The target was the anti-sigma factor antagonist, with the sequence: MIEFESRTTDEGVAVVRPAGRLNMVAAPRLRELLRDVVDGGTTCVVVDLSATDFIDSSGLGALIAGLKAARQAGGDLRIAQPTEQVETVLALTNLNRVLRTHDSVDAAFDGR

The starting nanobody, numbered sequentially along its chain, was: EVQLVESGGGVVQPGRSLRLSCAASGFTISSAWMHWVRQAPGKGLEWIGNIWPQGLINYNPSLKSLVTISRDDSTNTLYLQMNSLRAEDTAIYYCARTYFTDNGDDFNEYWGKGTLVTVSS

Backbone model:
């Protein structure tokens, strides 16, 4: 059981916040949401993982797909506020080199 | 050719235990993330848990006291042990494989056909 919150900041950055567990069942919905955000014209995306208490390969796959879509559209996808479990999984998969993390949502695109 | 074949389903009385098997072929089972997922009649999919290539196991918190996932690398088989079965555990049980492509920019998943477990008093 996972929920998604989505908003766009005044600076034109999409903020997507999954609340729950990003496993094989939940990840397709995140992938679709990120695709829809980028296709709708918002190409700078922050995924706020502060409420994501679990991620596996399926969740990471959704994030990579969103990153690809955002970059192909001229933007980027960045991670904010990962939990300890999420940070561990990113490090063990070496995807922390691809999916850069930030301490806060507001700071993710400050230096562009 | 990748194949995942689940077995061990059937009719079982409440309170009993059951072990499901997933025989993998076309790849080495320890090279991928392996998952168990179930779908009760008329309901959505429910993730049960997975096992990492190196053996780390993760469970759905609401099920972790009732299930055990294990993997036998010598037989290339994934297992799901289920205990204290209830009528609400009636579902089709699927095993699934996920992996990233070599360059890390694409994600793939493969599902078995499932095995039906019916918990009936």
């Amino acid at each position: 059981m996972i929920e998604f919150e989505s908003r766009t900041t005044d600076e034109g950055v999409a903020v997507v916040r999954p609340a729950g567990r990003l496993n094989m069942v939940a990840a397709p919905r995140l992938r679709e949401l990120l695709r829809d955000v980028v296709d709708g014209g918002t190409t700078c995306v922050v995924v706020d993982l502060s409420a994501t208490d679990f991620i596996d390969s399926s969740g990471l796959g959704a994030l990579i797909a969103g990153l690809k879509a955002a970059r192909q559209a001229g933007g980027d996808l960045r991670i904010a506020q990962p939990t300890e479990q999420v940070e561990t999984v990113l490090a063990l998969t070496n995807l922390n080199r691809v999916l850069r993390t930030h301490d806060s949502v507001d700071a993710a695109f400050d230096g562009r | 050719e990748v194949q995942l074949v689940e077995s061990g389903g059937g009719v079982v009385q409440p309170g009993r235990s059951l072990r499901l098997s997933c025989a993998a072929s076309g790849f080495t089972i320890s090279s991928a993330w392996m998952h168990w997922v179930r779908q009760a009649p008329g309901k959505g999919l429910e993730w049960i848990g997975n096992i990492w290539p190196q053996g780390l196991i993760n469970y759905n918190p609401s099920l972790k006291s009732l299930v055990t996932i294990s993997r036998d690398d010598s037989t290339n088989t994934l297992y799901l042990q289920m205990n204290s079965l209830r009528a609400e555990d009636t579902a089709i049980y699927y095993c699934a494989r996920t992996y990233f492509t070599d360059n890390g920019d694409d994600f793939n998943e493969y599902w078995g056909k499932g095995t039906l477990v019916t918990v009936s008093s």

All structures and effects described here came from structure prediction, and binding was never measured.

The first mutant, Ala96→Trp/Thr98→Asn/Phe100→Gln, was predicted to bind far more weakly than the starting design, which remained the template. In CDR3, Ala96 and Thr98 had rested against target Met24, Thr98 had hydrogen-bonded to target Ser57, and Phe100 had covered target Ser57, Leu60, Gly61 and Leu95. No reliable complex emerged, perhaps because of crowding at the methionine or loss of the aromatic ring.

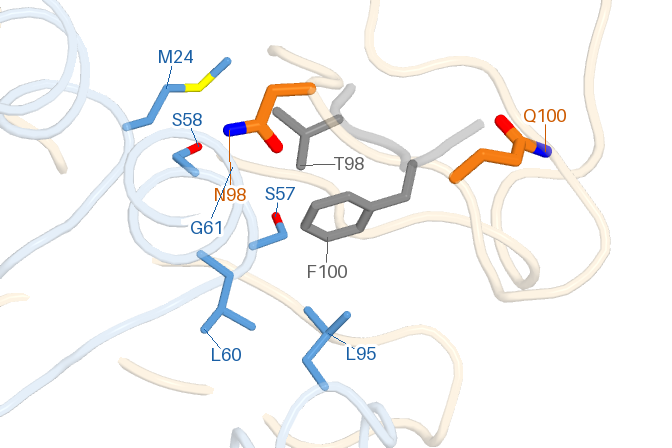
Phe100→Gln and Thr98→Asn on the template's pose (old side chains gray, new orange), with target Met24, Ser57, Leu60 and Leu95 in blue. Here and below, any dashes link polar atoms that lie close in one sampled model; the text goes by what most predictions agree on, which may be fewer bonds.

Predicted binding was also much weaker for His35→Gln/Ala96→Lys/Gly104→Ser. Binder His35 and Ala96 had both contacted target Met24, whereas Gly104 only grazed target Ile64. The mutant could not be placed with confidence. A charged lysine beside the hydrophobic methionine was a plausible cause, though it was not tested alone.

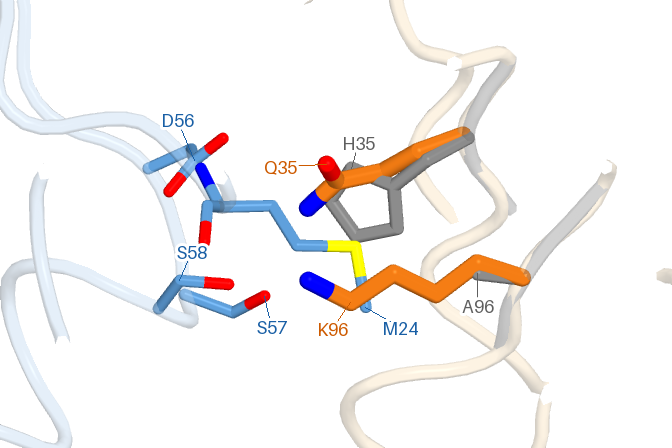
His35→Gln and Ala96→Lys on the template's pose, with target Met24, Asp56 and Ser57.

The combination Asn58→Val/Phe100→Arg/Phe107→Pro was predicted to be strongly deleterious. Binder Asn58 had lain against target Phe54, and both binder phenylalanines against the target helix at Ser57 and Gly61. Such small residues leave a surface suited to flat rings, so substituting a charge and a loop-constraining proline may explain why no dependable pose was found.

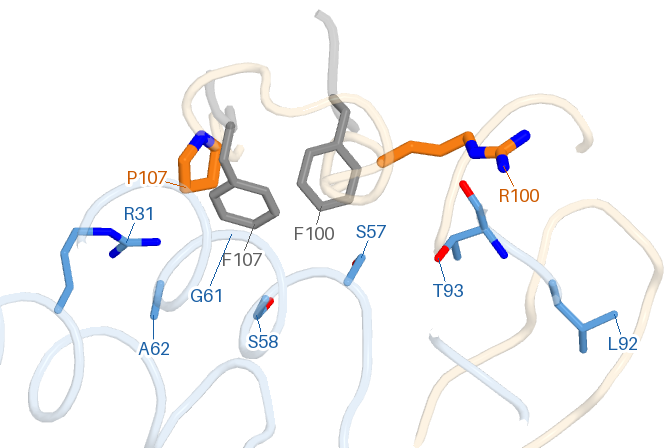
Phe107→Pro and Phe100→Arg on the template's pose, with target Ser57, Ser58 and Gly61.

Phe107→Tyr was predicted to be neutral and was not retained. The ring kept its contacts with target Ser57, Ser58 and Gly61, while the tyrosine also reached target Arg31 and hydrogen-bonded to Ser58. That bond may only have repaid the cost of removing water from the hydroxyl.

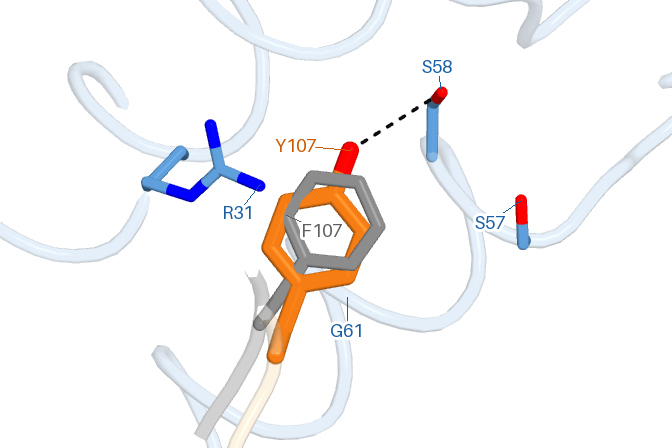
Phe107→Tyr with target Arg31, Ser57, Ser58 and Gly61.

Tyr59→Phe left predicted binding essentially unchanged, and the template stood. Either ring at this CDR2 position merely brushed target Arg21, suggesting little role for the hydroxyl. A new contact between binder Trp33 and target Thr93 brought no evident advantage.

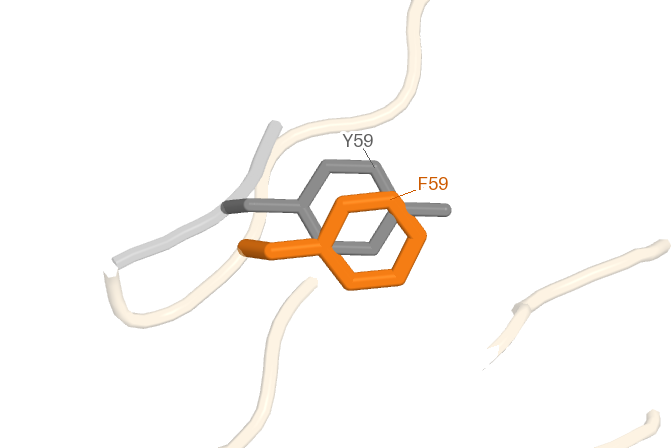
Tyr59→Phe, with no target residue near enough to be drawn.

The Trp33→Thr/His35→Val/Ala96→Met mutant was predicted to bind far more weakly. Binder Trp33 had leaned on target Asp56 and Ser57, and binder His35 and Ala96 on target Met24. Shrinking two CDR1 side chains while enlarging the alanine probably spoiled this fit, although no trustworthy structure was available to show how.

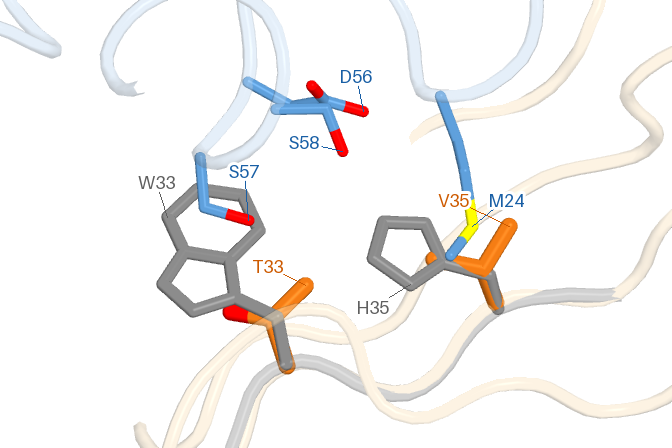
Trp33→Thr and His35→Val on the template's pose, with target Met24, Asp56 and Ser57.

With Thr98→Asp/Gly104→Tyr/Asn108→Thr, predicted binding was again much weaker, and the binding mode was uncertain. Of these binder residues, only Thr98 had engaged the target closely, at Met24 and Ser57. Suspicion therefore fell on a carboxylate placed beside the methionine, but the replacements were not separated.

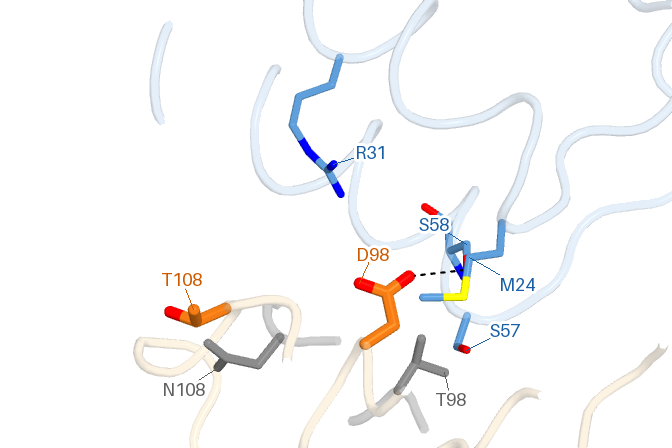
Thr98→Asp and Asn108→Thr with target Met24, Arg31, Ser57 and Ser58.

The single replacement Phe100→Ser was predicted to be strongly deleterious. Removing the ring that had spanned target Ser57, Leu60, Gly61 and Leu95 was enough to leave no convincing complex. A small polar side chain presumably could not cover this largely hydrophobic patch.

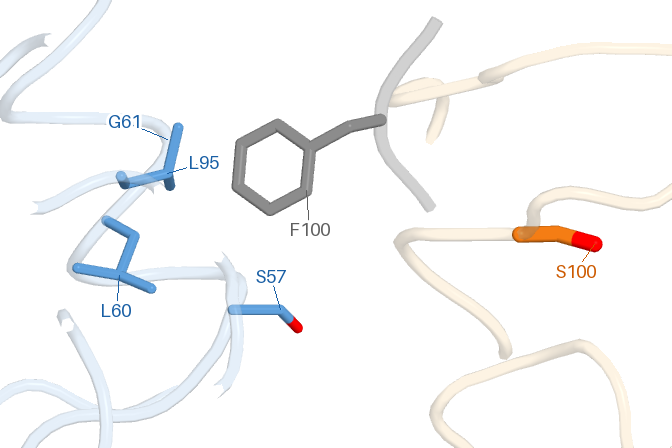
Phe100→Ser on the template's pose, with target Ser57, Leu60, Gly61 and Leu95.

Asn58→Asp was predicted to be beneficial, and this mutant became the template. The aspartate, similar in shape but negatively charged, met target Phe54 as the asparagine had, while binder Asn50 lost its hydrogen bond to target Asp56. These contacts did not explain the gain.

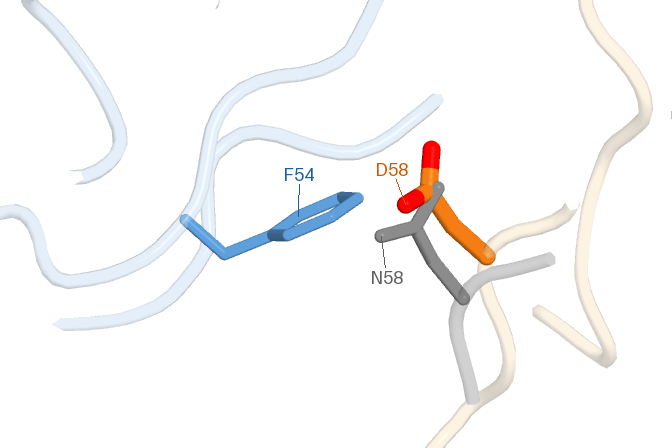
Asn58→Asp with target Phe54.

Against the new template, Asn50→Ser/Arg97→Ile/Asp105→Ile gave weaker predicted binding. Binder position 50 still skimmed target Asp56, position 97 made no consistent contact, and position 105 kept its backbone hydrogen bond to target Lys68. Elsewhere, binder Val37 gained contact with target Met24 and Val25, and binder Trp52 parted from target Thr93. The cost may thus have been indirect, arising from altered loop shape.

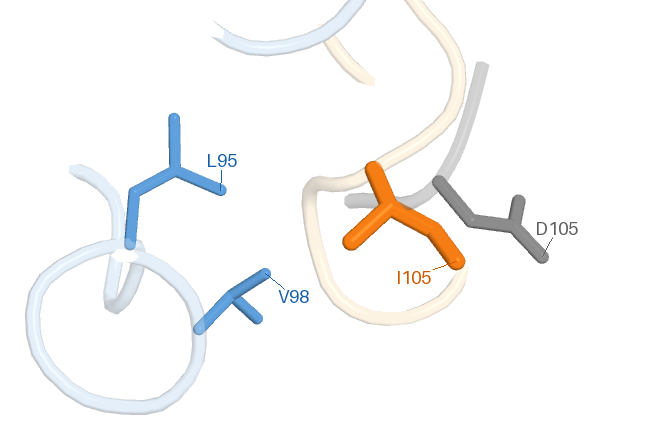
Asp105→Ile with target Leu95 and Val98.

The Asn50→Gly mutant was predicted to bind much more weakly and had no well-defined pose. The asparagine's marginal contact with target Asp56 hardly accounted for so large an effect. Its side chain may instead have supported neighbouring binder residues, or glycine may have loosened CDR2.

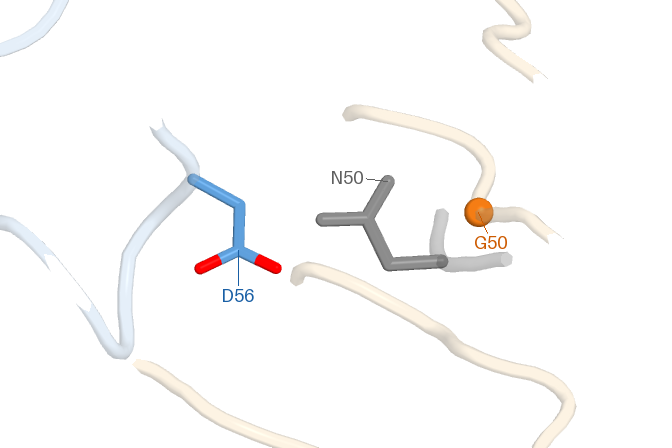
Asn50→Gly with target Asp56.

Phe100→Val/Asp105→Trp/Phe107→Tyr was predicted to be deleterious. Binder Val100 held target Leu95 but gave up Ser57, Leu60 and Gly61. Binder Trp105 kept the backbone bond and lay against target Leu67, Lys68 and Val98, and binder Asn50 regained its bond to target Asp56, but positions 107 and 52 lost target Arg31 and Thr93, respectively. The additions apparently could not offset the reduced coverage at position 100.

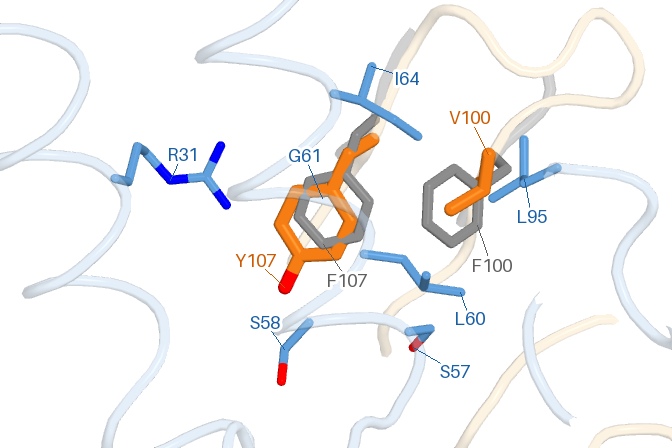
Phe100→Val and Phe107→Tyr with target Ser57, Leu60, Gly61 and Leu95.

For His35→Val/Asp105→Glu/Phe107→Leu, predicted binding was far weaker, with no reliable placement. In the template, binder His35 touched target Met24 and hydrogen-bonded to Ser57, binder Asp105 made its backbone bond to target Lys68, and binder Phe107 covered target Arg31, Ser57, Ser58 and Gly61. Valine cannot reproduce the histidine's bond and leucine lacks a flat face, so either could have contributed.

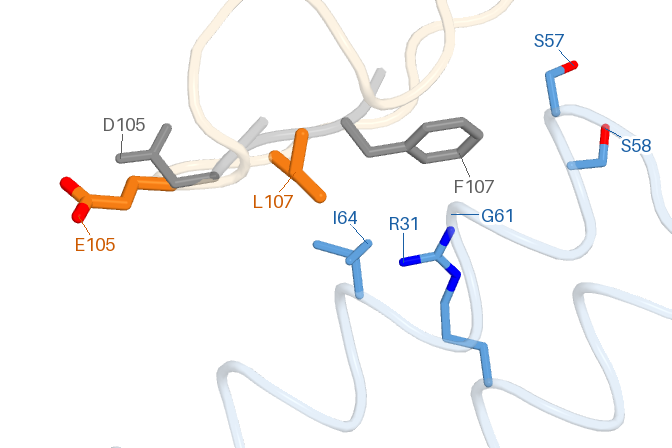
Phe107→Leu and Asp105→Glu with target Arg31, Ser58, Gly61 and Ile64.

The Thr101→Ser/Gly104→Tyr/Asn108→Ser mutant was predicted to bind more tightly and was adopted as the template. Where the glycine had only skirted target Ile64 and Leu95, binder Tyr104 settled on Leu95 and hydrogen-bonded to the backbone of target Thr93. Binder positions 101 and 108 had no persistent contacts before or after, making the tyrosine the likeliest, though unproven, source of the gain. Its earlier poor showing alongside Thr98→Asp/Asn108→Thr probably reflected those partners.

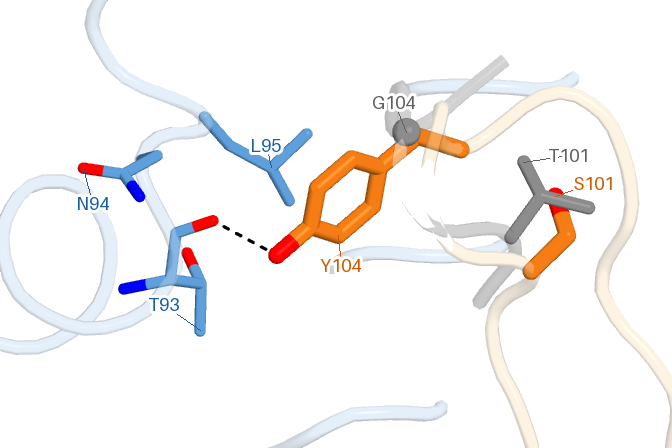
Gly104→Tyr and Thr101→Ser with target Thr93, Asn94 and Leu95.

On this template, Phe107→Tyr was again predicted to be neutral and was set aside. The tyrosine gained target Arg31 and a hydrogen bond to target Ser58 but lost Ser57, apparently an even exchange.

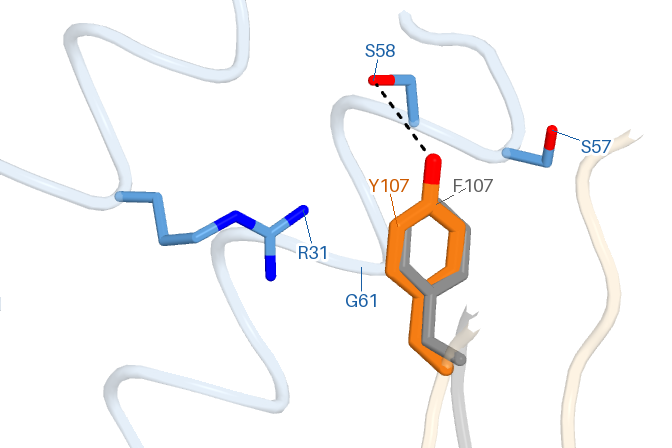
Phe107→Tyr beside target Arg31, Ser57, Ser58 and Gly61.

Ala96→Gly was predicted to be deleterious, leaving the template as it was. The alanine had sat against target Met24, which the glycine scarcely reached. Given the earlier mutants carrying tryptophan, lysine or methionine here, this suggested a space that a single methyl group filled well.

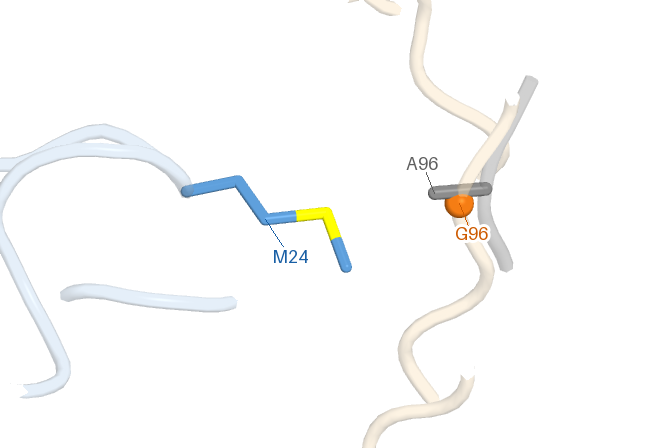
Ala96→Gly with target Met24.

Ile29→Phe/Leu56→Arg/Phe107→Tyr gave stronger predicted binding, and all three replacements were kept. Binder Tyr107 again traded target Ser57 for Arg31 and a bond to Ser58. Binder position 29 still had no stable contact, and position 56 only grazed target Leu92. Since the tyrosine alone had been neutral, the gain presumably involved one or both of the other replacements, in a way the contacts did not reveal.

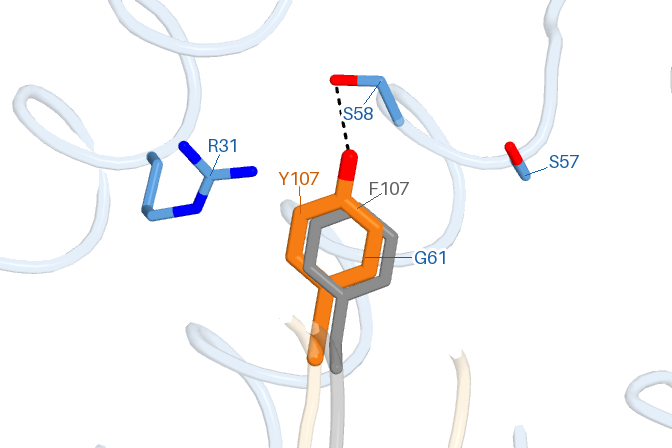
Phe107→Tyr near target Arg31, Ser57, Ser58 and Gly61.

The best design overall carried Ile29→Phe/Leu56→Arg/Asn58→Asp/Thr101→Ser/Gly104→Tyr/Phe107→Tyr/Asn108→Ser. It was predicted to bind far more tightly than the starting nanobody, through a confidently modelled interface, and its sequence was: EVQLVESGGGVVQPGRSLRLSCAASGFTFSSAWMHWVRQAPGKGLEWIGNIWPQGRIDYNPSLKSLVTISRDDSTNTLYLQMNSLRAEDTAIYYCARTYFSDNYDDYSEYWGKGTLVTVSS

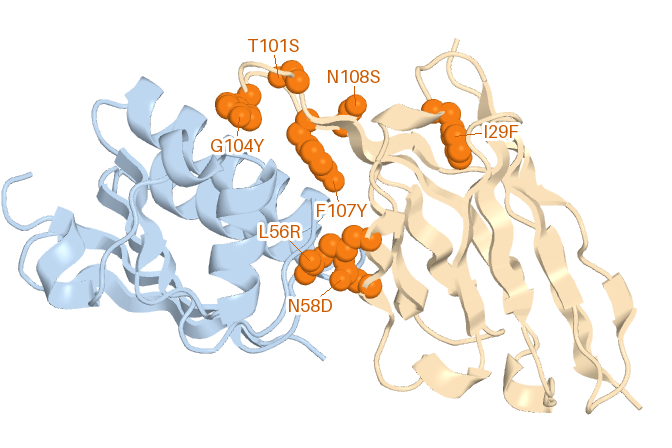
The whole final complex, with the target in pale blue, the binder in pale orange and the side chains that differ from the start as orange spheres.

Taken together, the predictions favoured a binder that enclosed target Met24 and laid aromatic rings along the target helix from Ser57 to Ile64. Binder His35, Trp47, Ala96, Thr98, Glu109 and Trp111 surrounded the methionine, with alanine preferred at 96 and the threonine at 98 also hydrogen-bonding to target Ser57. The helix was best covered by phenylalanine at binder position 100 and either phenylalanine or tyrosine at 107. Aspartate was favoured at binder position 58, against target Phe54, and probably tyrosine at 104, against target Leu95. The predictions argued directly against glycine at binder positions 50 and 96 and serine at 100. On the less certain evidence of combined replacements, they also disfavoured bulk at 96, a charge at 98, and loss of the rings at 33, 35 and 107.